# Shaping a minibinder against ribosomal silencing factor RsfS

RsfS is a bacterial protein that dampens translation by keeping the ribosomal subunits from joining. The site considered here combines a sheet face bearing aromatic and charged side chains, the neighboring loops, and a helical stretch near the C-terminus. Nothing below comes from experiment: all structures and outcomes are computed.

Target sequence: MLPGILPGGITLQYSGVSVKIETEQKLEIVQRLLVAKKADEIEVIDLRGRTLIADYFVVCSGTSNTHIKAIADGLIAEGKDEGLKKDRVEGYAQACWVLVDYGDVVVHIFAREEREYYDIESLWKATVAKLEIRE

Starting binder, 81 residues: SEYSEVIHEKLIKAIKKVAKNPFDDPEDLKELLDVMRYIVENPEEIKIDKKEVKKLLEENGDKIPKSIRALLELVLELVNQ

In silico complex, binder last:
């Protein structure tokens, strides 16, 4: 706890709530941890200005159910150490499509077969692109 | 408009199927995504009762994966009423 004023009149603010991680910092941490866990084909979909549900979706692939769970576990544990607060994890048991929800950044860890089958990325991108054209 | 009713009914049914068990049956989730894909490809030709869909999501929202709810919200914004 370091509430106070630094010499020269600079005010250092420190809330009782954990230091809030800005969306772009959260995105950077997520991407770096996914790289460290050897997630494949990491892609970021920018949703800012289109929905209140999230600012970014981050999509990646694992090579097996075991790898997908390891990516999710590592992201959650090491993300917490860096100040990320997880809201929810979905799909972990089946490990074919795991969703790790950090609020404004939502991470999707797919098995490659399911990623290709659903092709949800192209649907998200097409929807956003059409919304932008109407503006 | 007649075609819009068919698509709307398909959307409602697909949401309900996914809400029952969102990650157990890949075909249910794929069907929902395909209905949304069709809407996105034909947004000016399709009318969706947004209030009905939003009410369904409120009733089943915790059963629908967040990314699917987000996508559906975007799709509904694209289809204007």
């Amino acid at each position: 706890m370091l509430p106070g004023i630094l010499p020269g009149g600079i005010t250092l603010q420190y809330s009782g709530v954990s230091v809030k991680i800005e969306t772009e910092q959260k995105l950077e941490i997520v991407q770096r941890l996914l790289v460290a866990k050897k997630a494949d084909e990491i892609e970021v979909i920018d949703l800012r200005g289109r929905t209140l549900i999230a600012d970014y979706f981050v999509v990646c692939s694992g090579t097996s159910n075991t790898h997908i769970k390891a990516i999710a576990d590592g992201l959650i544990a090491e993300g917490k150490d860096e100040g990320l607060k997880k809201d929810r994890v979905e799909g972990y048991a089946q490990a074919c499509w795991v969703l790790v929800d950090y609020g404004d950044v939502v991470v999707h860890i797919f098995a490659r077969e399911e990623r290709e089958y659903y092709d949800i990325e192209s649907l998200w991108k097409a929807t956003v692109a059409k919304l932008e054209i109407r503006e | 408009s007649e075609y819009s009713e068919v698509i709307h009914e398909k959307l409602i049914k697909a949401i309900k199927k996914v809400a029952k068990n969102p990650f157990d049956d890949p075909e249910d989730l794929k069907e929902l995504l395909d209905v949304m894909r069709y809407i996105v490809e034909n947004p000016e030709e399709i009318k969706i009762d947004k209030k009905e869909v939003k009410k369904l999501l409120e009733e089943n929202g915790d059963k629908i994966p967040k990314s699917i709810r987000a996508l559906l919200e975007l799709v509904l914004e694209l289809v204007n009423q």

Each step makes substitutions in the template, meaning the best design so far, and is judged against it.

## The target's tyrosine patch and its surroundings

Problem: Binder Asp24 hydrogen-bonds to target Gln94 from a loop, while Lys30, in binder helix 2, lies against target Tyr117 and Tyr118. What does D24L/K30V do?

Solution: The pair underperforms in silico, so the starting design remains the template. Leu24 only grazes Gln94, while Val30 still meets both tyrosines. Elsewhere, binder Leu33 loses target Leu123, and binder Glu73 loses its hydrogen bond to target Thr51. These scattered changes do not single out a cause.

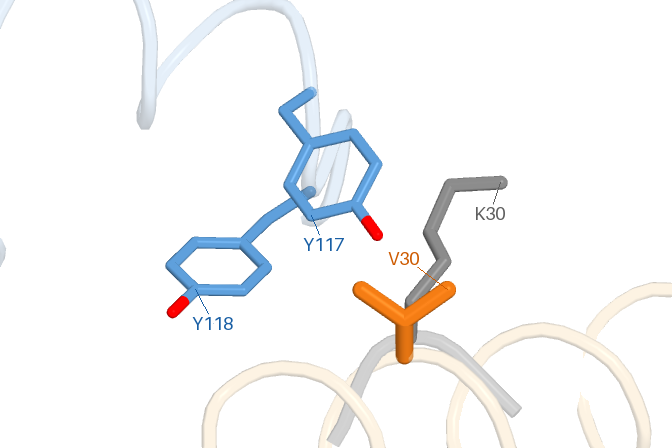
K30V beside target Tyr117 and Tyr118, with the old side chain gray, the new one orange and target residues blue. The close-ups each come from a single predicted structure, whose polar contacts are dashed; the text counts only contacts that most of the models share.

Problem: Binder loop residue Pro26 skims target Tyr117 and Tyr118, and Met36 in helix 2 hardly reaches target Leu123. How does P26R/M36L fare?

Solution: It outperforms the template in silico, and both substitutions are carried forward. Arg26 rests against the tyrosines and forms salt bridges with target Glu113 and Glu114, while Leu36 stays peripheral. A long, positive side chain plausibly suits this aromatic and acidic patch, although the step does not isolate its effect.

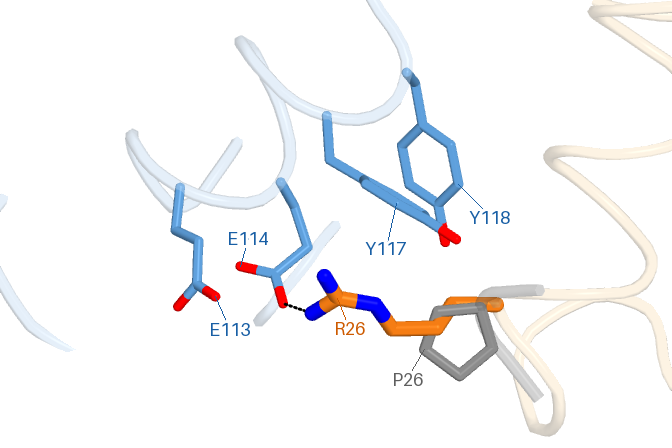
P26R with target Glu113, Glu114, Tyr117 and Tyr118.

Problem: Binder Leu29 in helix 2 contacts target Trp97 and Tyr118. Glu73 in helix 4 hydrogen-bonds to target Thr51 and touches Ile53. What follows from L29G/E73R?

Solution: The change is expected to hurt and is dropped. Gly29 keeps only a faint contact with Tyr118, and Arg73 retains Ile53 without the hydrogen bond. Binder Arg26 also loses target Glu113 and Tyr118. Glycine may loosen the start of helix 2, but either substitution could contribute.

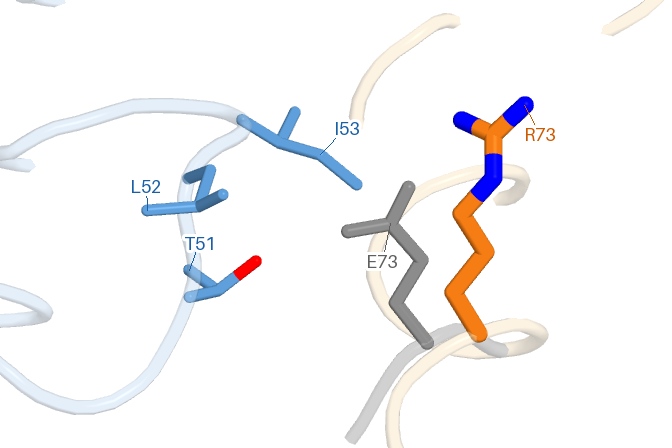
E73R near target Thr51, Leu52 and Ile53.

## The surface around target Phe57 and Trp124

Problem: In binder helix 4, Leu71 sits among target Ile120, Leu123 and Trp124, and Leu74 meets target Arg50 and Leu131. What is the effect of L71W/L74F?

Solution: This variant underperforms by a wide margin in silico and is discarded. Trp71 contacts target Phe57, Trp124, Thr127 and Val128, leaving Ile120 and Leu123. Phe74 meets target Thr51, Ile53, Thr127 and Leu131. Binder Lys66 loses its hydrogen bonds to the backbone of target Ile53 and Gly103, suggesting that the added bulk displaces the helix.

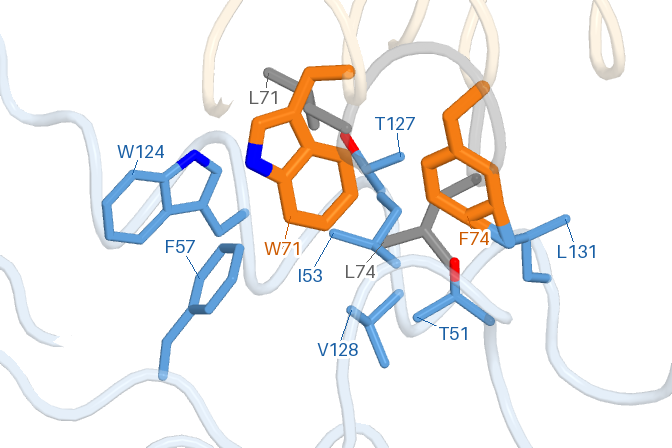
L71W/L74F among target Thr51, Ile53, Phe57, Trp124, Thr127, Val128 and Leu131.

Problem: Binder Arg26 pairs with target Glu113 and Glu114, and Ala70 in helix 4 touches target Ile53 and Phe57. How does R26E/A70Y compare?

Solution: It underperforms in silico, leaving the template unchanged. Tyr70 adds contacts with target Leu99 and Val106 and a hydrogen bond to Asp101, but Glu26 gives up the salt bridges and places negative charge near Glu114. Repulsion may outweigh the gains, or the tyrosine may crowd binder Lys66, which loses target Ile53.

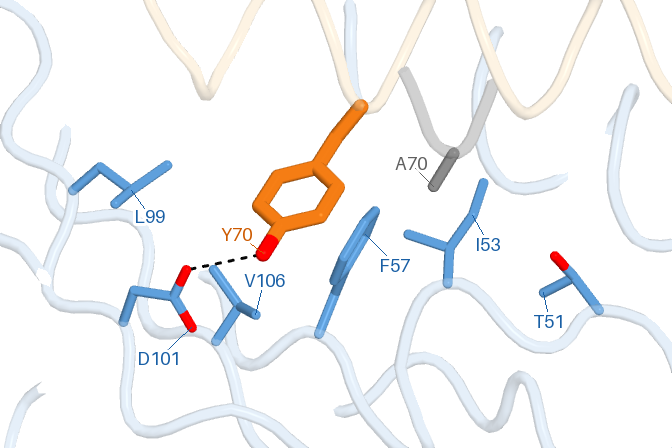
A70Y with target Thr51, Ile53, Phe57, Leu99, Asp101 and Val106.

Problem: Binder Lys30 lies along target Tyr117 and Tyr118, while Ala70 faces target Ile53 and Phe57. What happens with K30S/A70L?

Solution: The prediction is essentially unchanged, and the template stays. Ser30 keeps only Tyr117, whereas Leu70 extends to target Val106. Both positions may be tolerant, or a gain at one may offset a loss at the other.

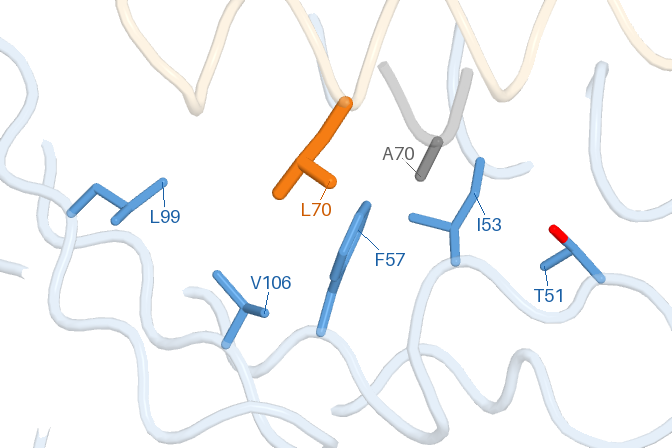
A70L beside target Thr51, Ile53, Phe57, Leu99 and Val106.

## The target's C-terminal helices and adjoining sheet

Problem: Binder Arg37 in helix 2 hydrogen-bonds to the backbone of target Tyr118 and Asp119 and leans on Leu123. Glu77 in binder helix 4 touches target Leu131. What does R37Y/E77W bring?

Solution: These substitutions are expected to hurt and are not kept. Tyr37 retains Leu123 but loses the backbone hydrogen bonds. Trp77 stays on Leu131, and its backbone bonds to target Arg134. Arginine is well suited to donating hydrogen bonds to backbone carbonyls, so its removal is a likely cost.

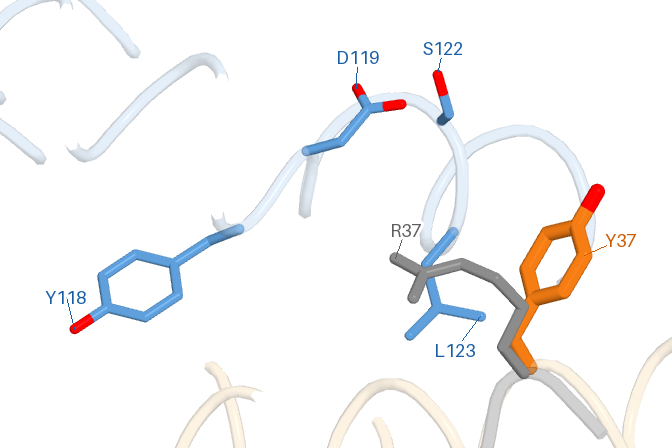
R37Y with target Tyr118, Asp119, Ser122 and Leu123.

Problem: Binder loop residue Pro22 makes no lasting target contact, and Leu74 touches target Arg50 and Leu131. Where does P22G/L74A lead?

Solution: It comes out about level in silico, so the template is retained. Gly22 remains away from the target, Ala74 meets target Trp124, and binder Leu78 picks up target Thr127. The helix seems able to settle around a smaller side chain at position 74.

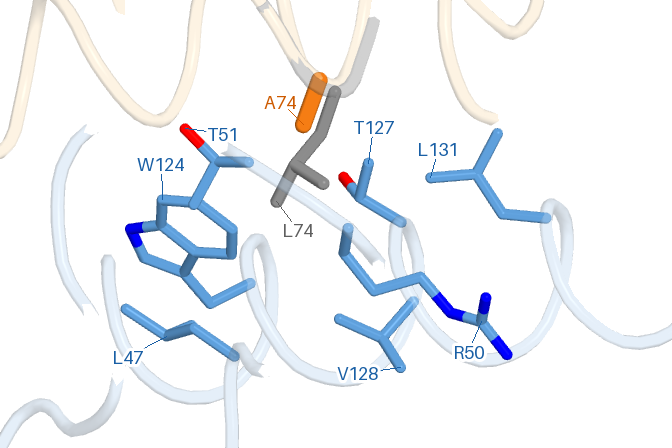
L74A amid target Leu47, Arg50, Thr51, Trp124, Thr127, Val128 and Leu131.

Problem: Binder Arg37 bonds to the backbone of target Tyr118 and Asp119, and Leu71 nestles against target Ile120, Leu123 and Trp124. How does R37I/L71V perform?

Solution: The template outperforms it in silico and stays. Ile37 touches Leu123 but has no side-chain hydrogen-bond donor, and the shorter Val71 no longer reaches Ile120. Either loss could matter, as could putting beta-branched residues into helices.

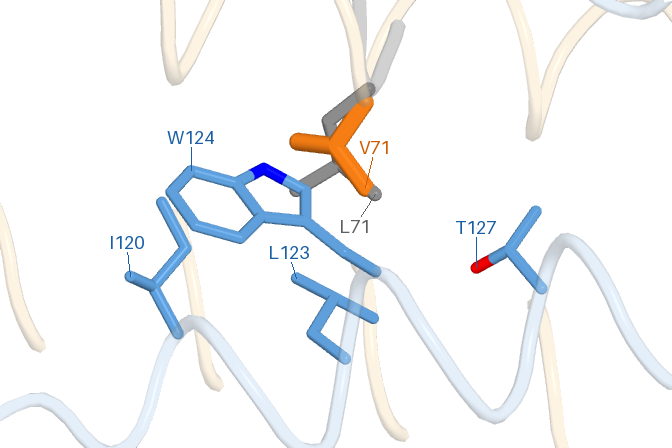
L71V facing target Ile120, Leu123, Trp124 and Thr127.

Problem: Binder Lys66 in helix 4 forms a salt bridge with target Asp101 and bonds to the backbone of Ile53 and Gly103. Binder Leu71 occupies the patch at target Ile120, Leu123 and Trp124. What comes of K66R/L71W?

Solution: The pair underperforms in silico and is set aside. Arg66 keeps the salt bridge but loses those backbone bonds and approaches the positive target Arg88. Trp71 spreads onto target Leu47, Phe57, Thr127 and Val128, bonding to Thr127 but leaving Ile120. Broader contact apparently cannot replace the original fit.

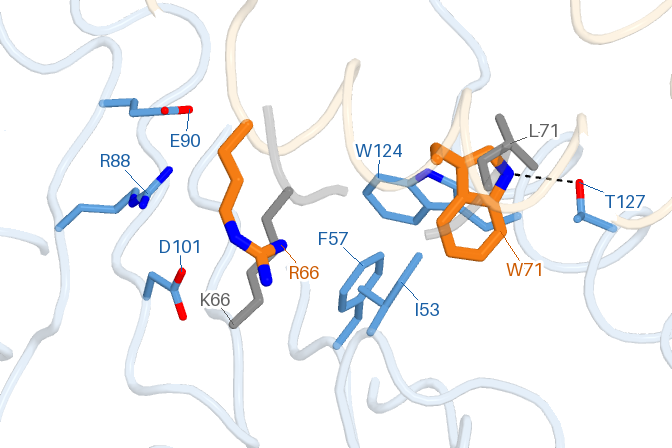
K66R/L71W with target Ile53, Phe57, Arg88, Glu90, Asp101, Trp124 and Thr127.

Problem: Arg69 in binder helix 4 just brushes target Ile53, while Leu71 contacts target Ile120, Leu123 and Trp124. What is predicted for R69L/L71Y?

Solution: It is expected to hurt greatly and is rejected. Leu69 has no persistent partner, and Tyr71 keeps Leu123 and Trp124 but misses Ile120. Tryptophan, valine and tyrosine at position 71 all lose Ile120, suggesting that leucine's shape matters, though each comes with another substitution.

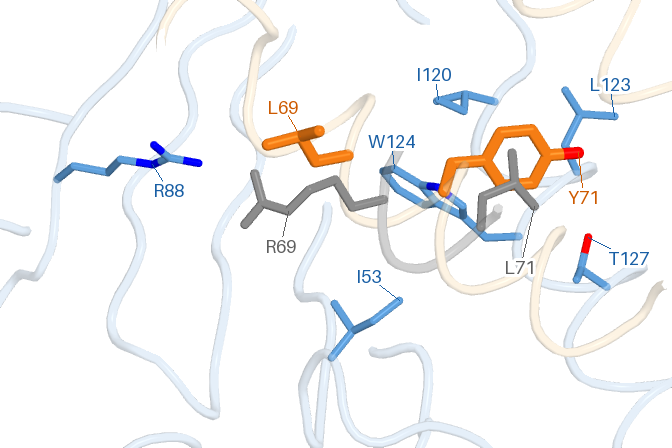
R69L/L71Y near target Ile53, Arg88, Ile120, Leu123, Trp124 and Thr127.

Problem: At the end of binder helix 4, Leu78 rests on target Lys130 and Leu131, and its backbone bonds to Arg134. The adjacent binder loop residue, Val79, grazes Arg134. What does L78W/V79E do?

Solution: This design underperforms in silico and is not adopted. Trp78 keeps Lys130 and Leu131 but loses the hydrogen bond, and Glu79 does not engage the target. Binder Leu71 also loses target Ile120, so the changes may shift how the helix sits.

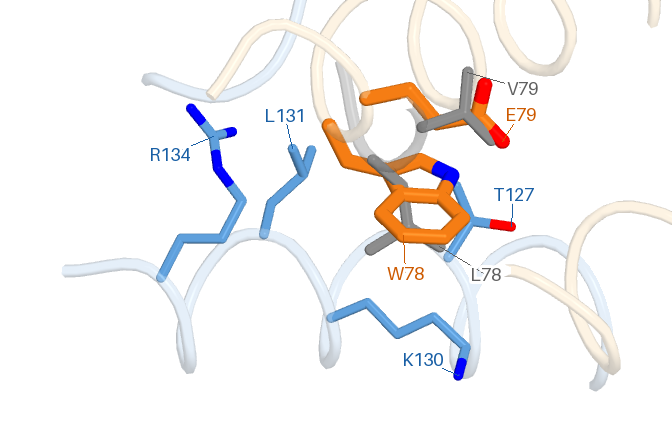
L78W/V79E beside target Thr127, Lys130, Leu131 and Arg134.

## The binder's loops and the end of helix 4

Problem: Binder loop residue Phe23 covers target Glu90, Gly91 and Trp97, and Leu74 meets target Arg50 and Leu131. How does F23D/L74F fare?

Solution: It underperforms heavily in silico, and the template stands. Asp23 disengages, Phe74 moves onto target Leu47, Thr51 and Thr127, and binder Arg37 loses its bond to target Tyr118. Aspartate may be unwelcome near Glu90, but L74F has now featured in two large setbacks, which makes its bulk suspect too.

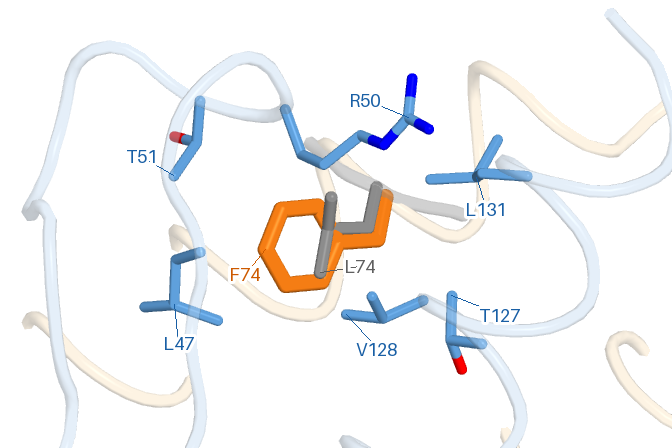
L74F among target Leu47, Arg50, Thr51, Thr127, Val128 and Leu131.

Problem: In this template, binder Asp24 only skims target Gln94, while Glu73 bonds to target Thr51 and touches Ile53. What results from D24H/E73W?

Solution: The step is roughly neutral in silico and is not carried forward. His24 makes no stable contact, and Trp73 lies on Ile53 without bonding to Thr51. The original polar contacts at these positions therefore appear dispensable.

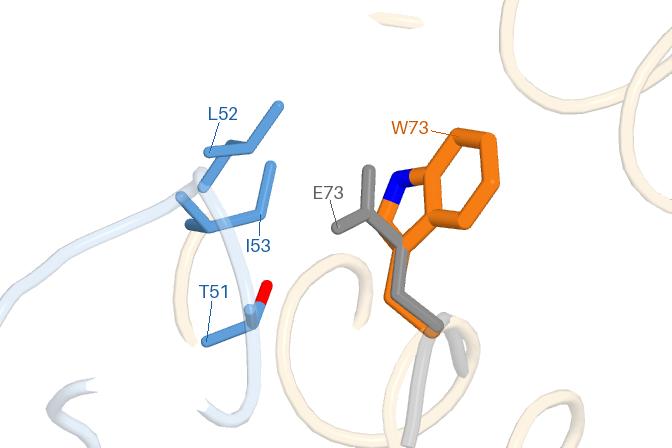
E73W with target Thr51, Leu52 and Ile53.

Problem: Binder Leu78 contacts target Lys130 and Leu131 and bonds through its backbone to Arg134, which binder Val79 lightly touches. What about L78F/V79A?

Solution: The combination is expected to hurt substantially and is dropped. Like tryptophan, Phe78 keeps the packing but loses the backbone bond, while Ala79 is out of contact. Binder Val40 loses target Thr127 and its bond to Lys130. An aromatic ring may fit poorly here, or Val79 may support the binder's own fold. The contacts do not explain the size of the drop.

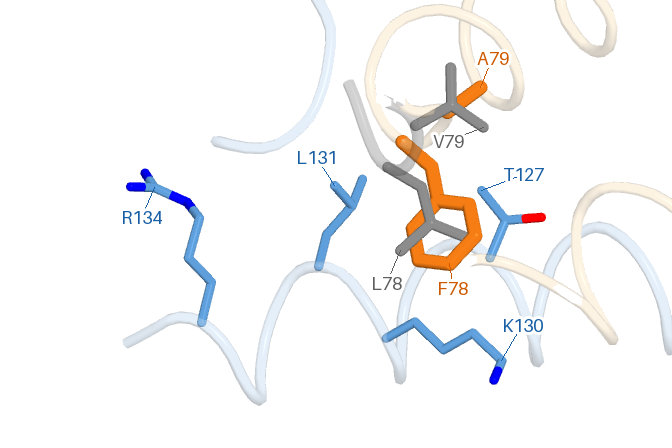
L78F/V79A near target Thr127, Lys130, Leu131 and Arg134.

Problem: Binder Phe23 lies over target Glu90, Gly91 and Trp97, and Leu29 touches target Trp97 and Tyr118. What is the effect of F23L/L29P?

Solution: This variant outperforms the template in silico and replaces it. Leu23 has no lasting target contact, and Pro29 keeps Tyr118. Their neighbors rearrange: binder Arg26 trades target Glu113 and Glu114 for Glu90, and binder Asp28 now touches and hydrogen-bonds to Tyr118. Proline often suits the start of a helix and may reshape the preceding loop, but neither substitution can be credited alone.

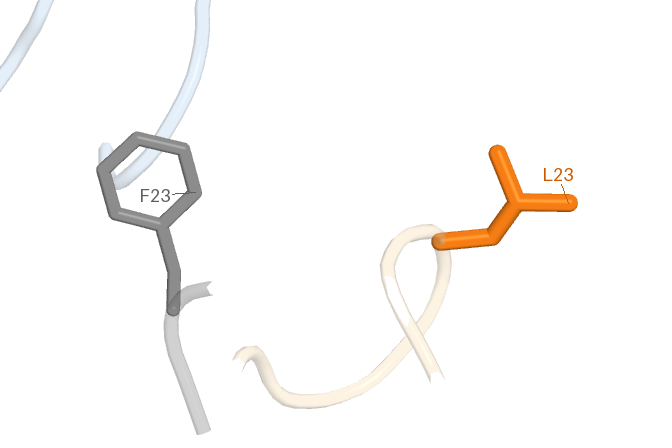
F23L, with the old binder laid onto the new pose and no target residue close enough to draw.

Problem: Binder loop residue Pro43 scarcely reaches target Arg134, and Glu77 rests on target Leu131. How does P43A/E77K compare?

Solution: It performs about the same in silico, so the template is kept. Ala43 remains marginal, while Lys77 keeps Leu131, touches target Arg50 and bonds to its backbone. Binder Arg37 loses a hydrogen bond to target Ser122, so small gains and losses may cancel.

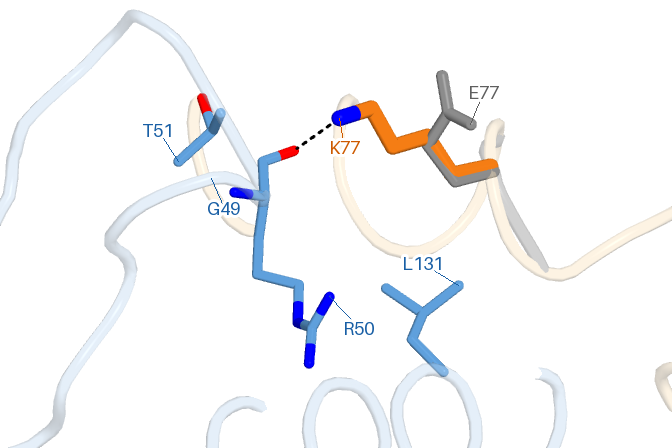
E77K beside target Gly49, Arg50, Thr51 and Leu131.

## The interface as a whole

The best design carries F23L/P26R/L29P/M36L and far outperforms the starting binder in silico, with a confidently predicted interface.

Final sequence: SEYSEVIHEKLIKAIKKVAKNPLDDREDPKELLDVLRYIVENPEEIKIDKKEVKKLLEENGDKIPKSIRALLELVLELVNQ

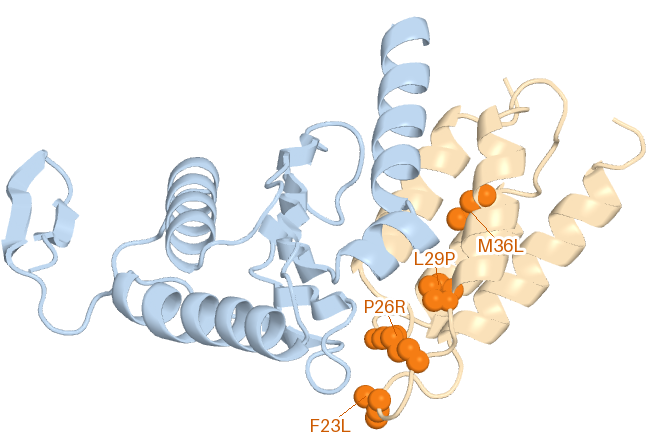
The final complex, with the target pale blue, the binder pale orange and side chains that differ from the start as orange spheres.

Because substitutions come in pairs, preferences at single positions are inferences. The predictions favor an aliphatic core on the binder: Leu71 against target Ile120, Leu123 and Trp124, and Leu78 against target Lys130 and Leu131, with binder Leu33 and Val40 alongside. Around it they favor long hydrogen-bond donors, with binder Arg37 reaching the backbone of target Tyr118 and Asp119, and binder Lys66 engaging target Asp101 and the backbone of Ile53 and Gly103.

Near the start of helix 2, the favored binder has Arg26 beside a target glutamate, with Asp28 and Pro29 on target Tyr118. Binder positions 24, 30, 70, 73 and 77 each accept at least one alternative, and position 74 accepts alanine. The predictions argue against aromatic side chains at binder positions 71, 74 and 78, acidic ones at 23 and 26, glycine at 29, shortening Leu71, and replacing Arg37 or Lys66.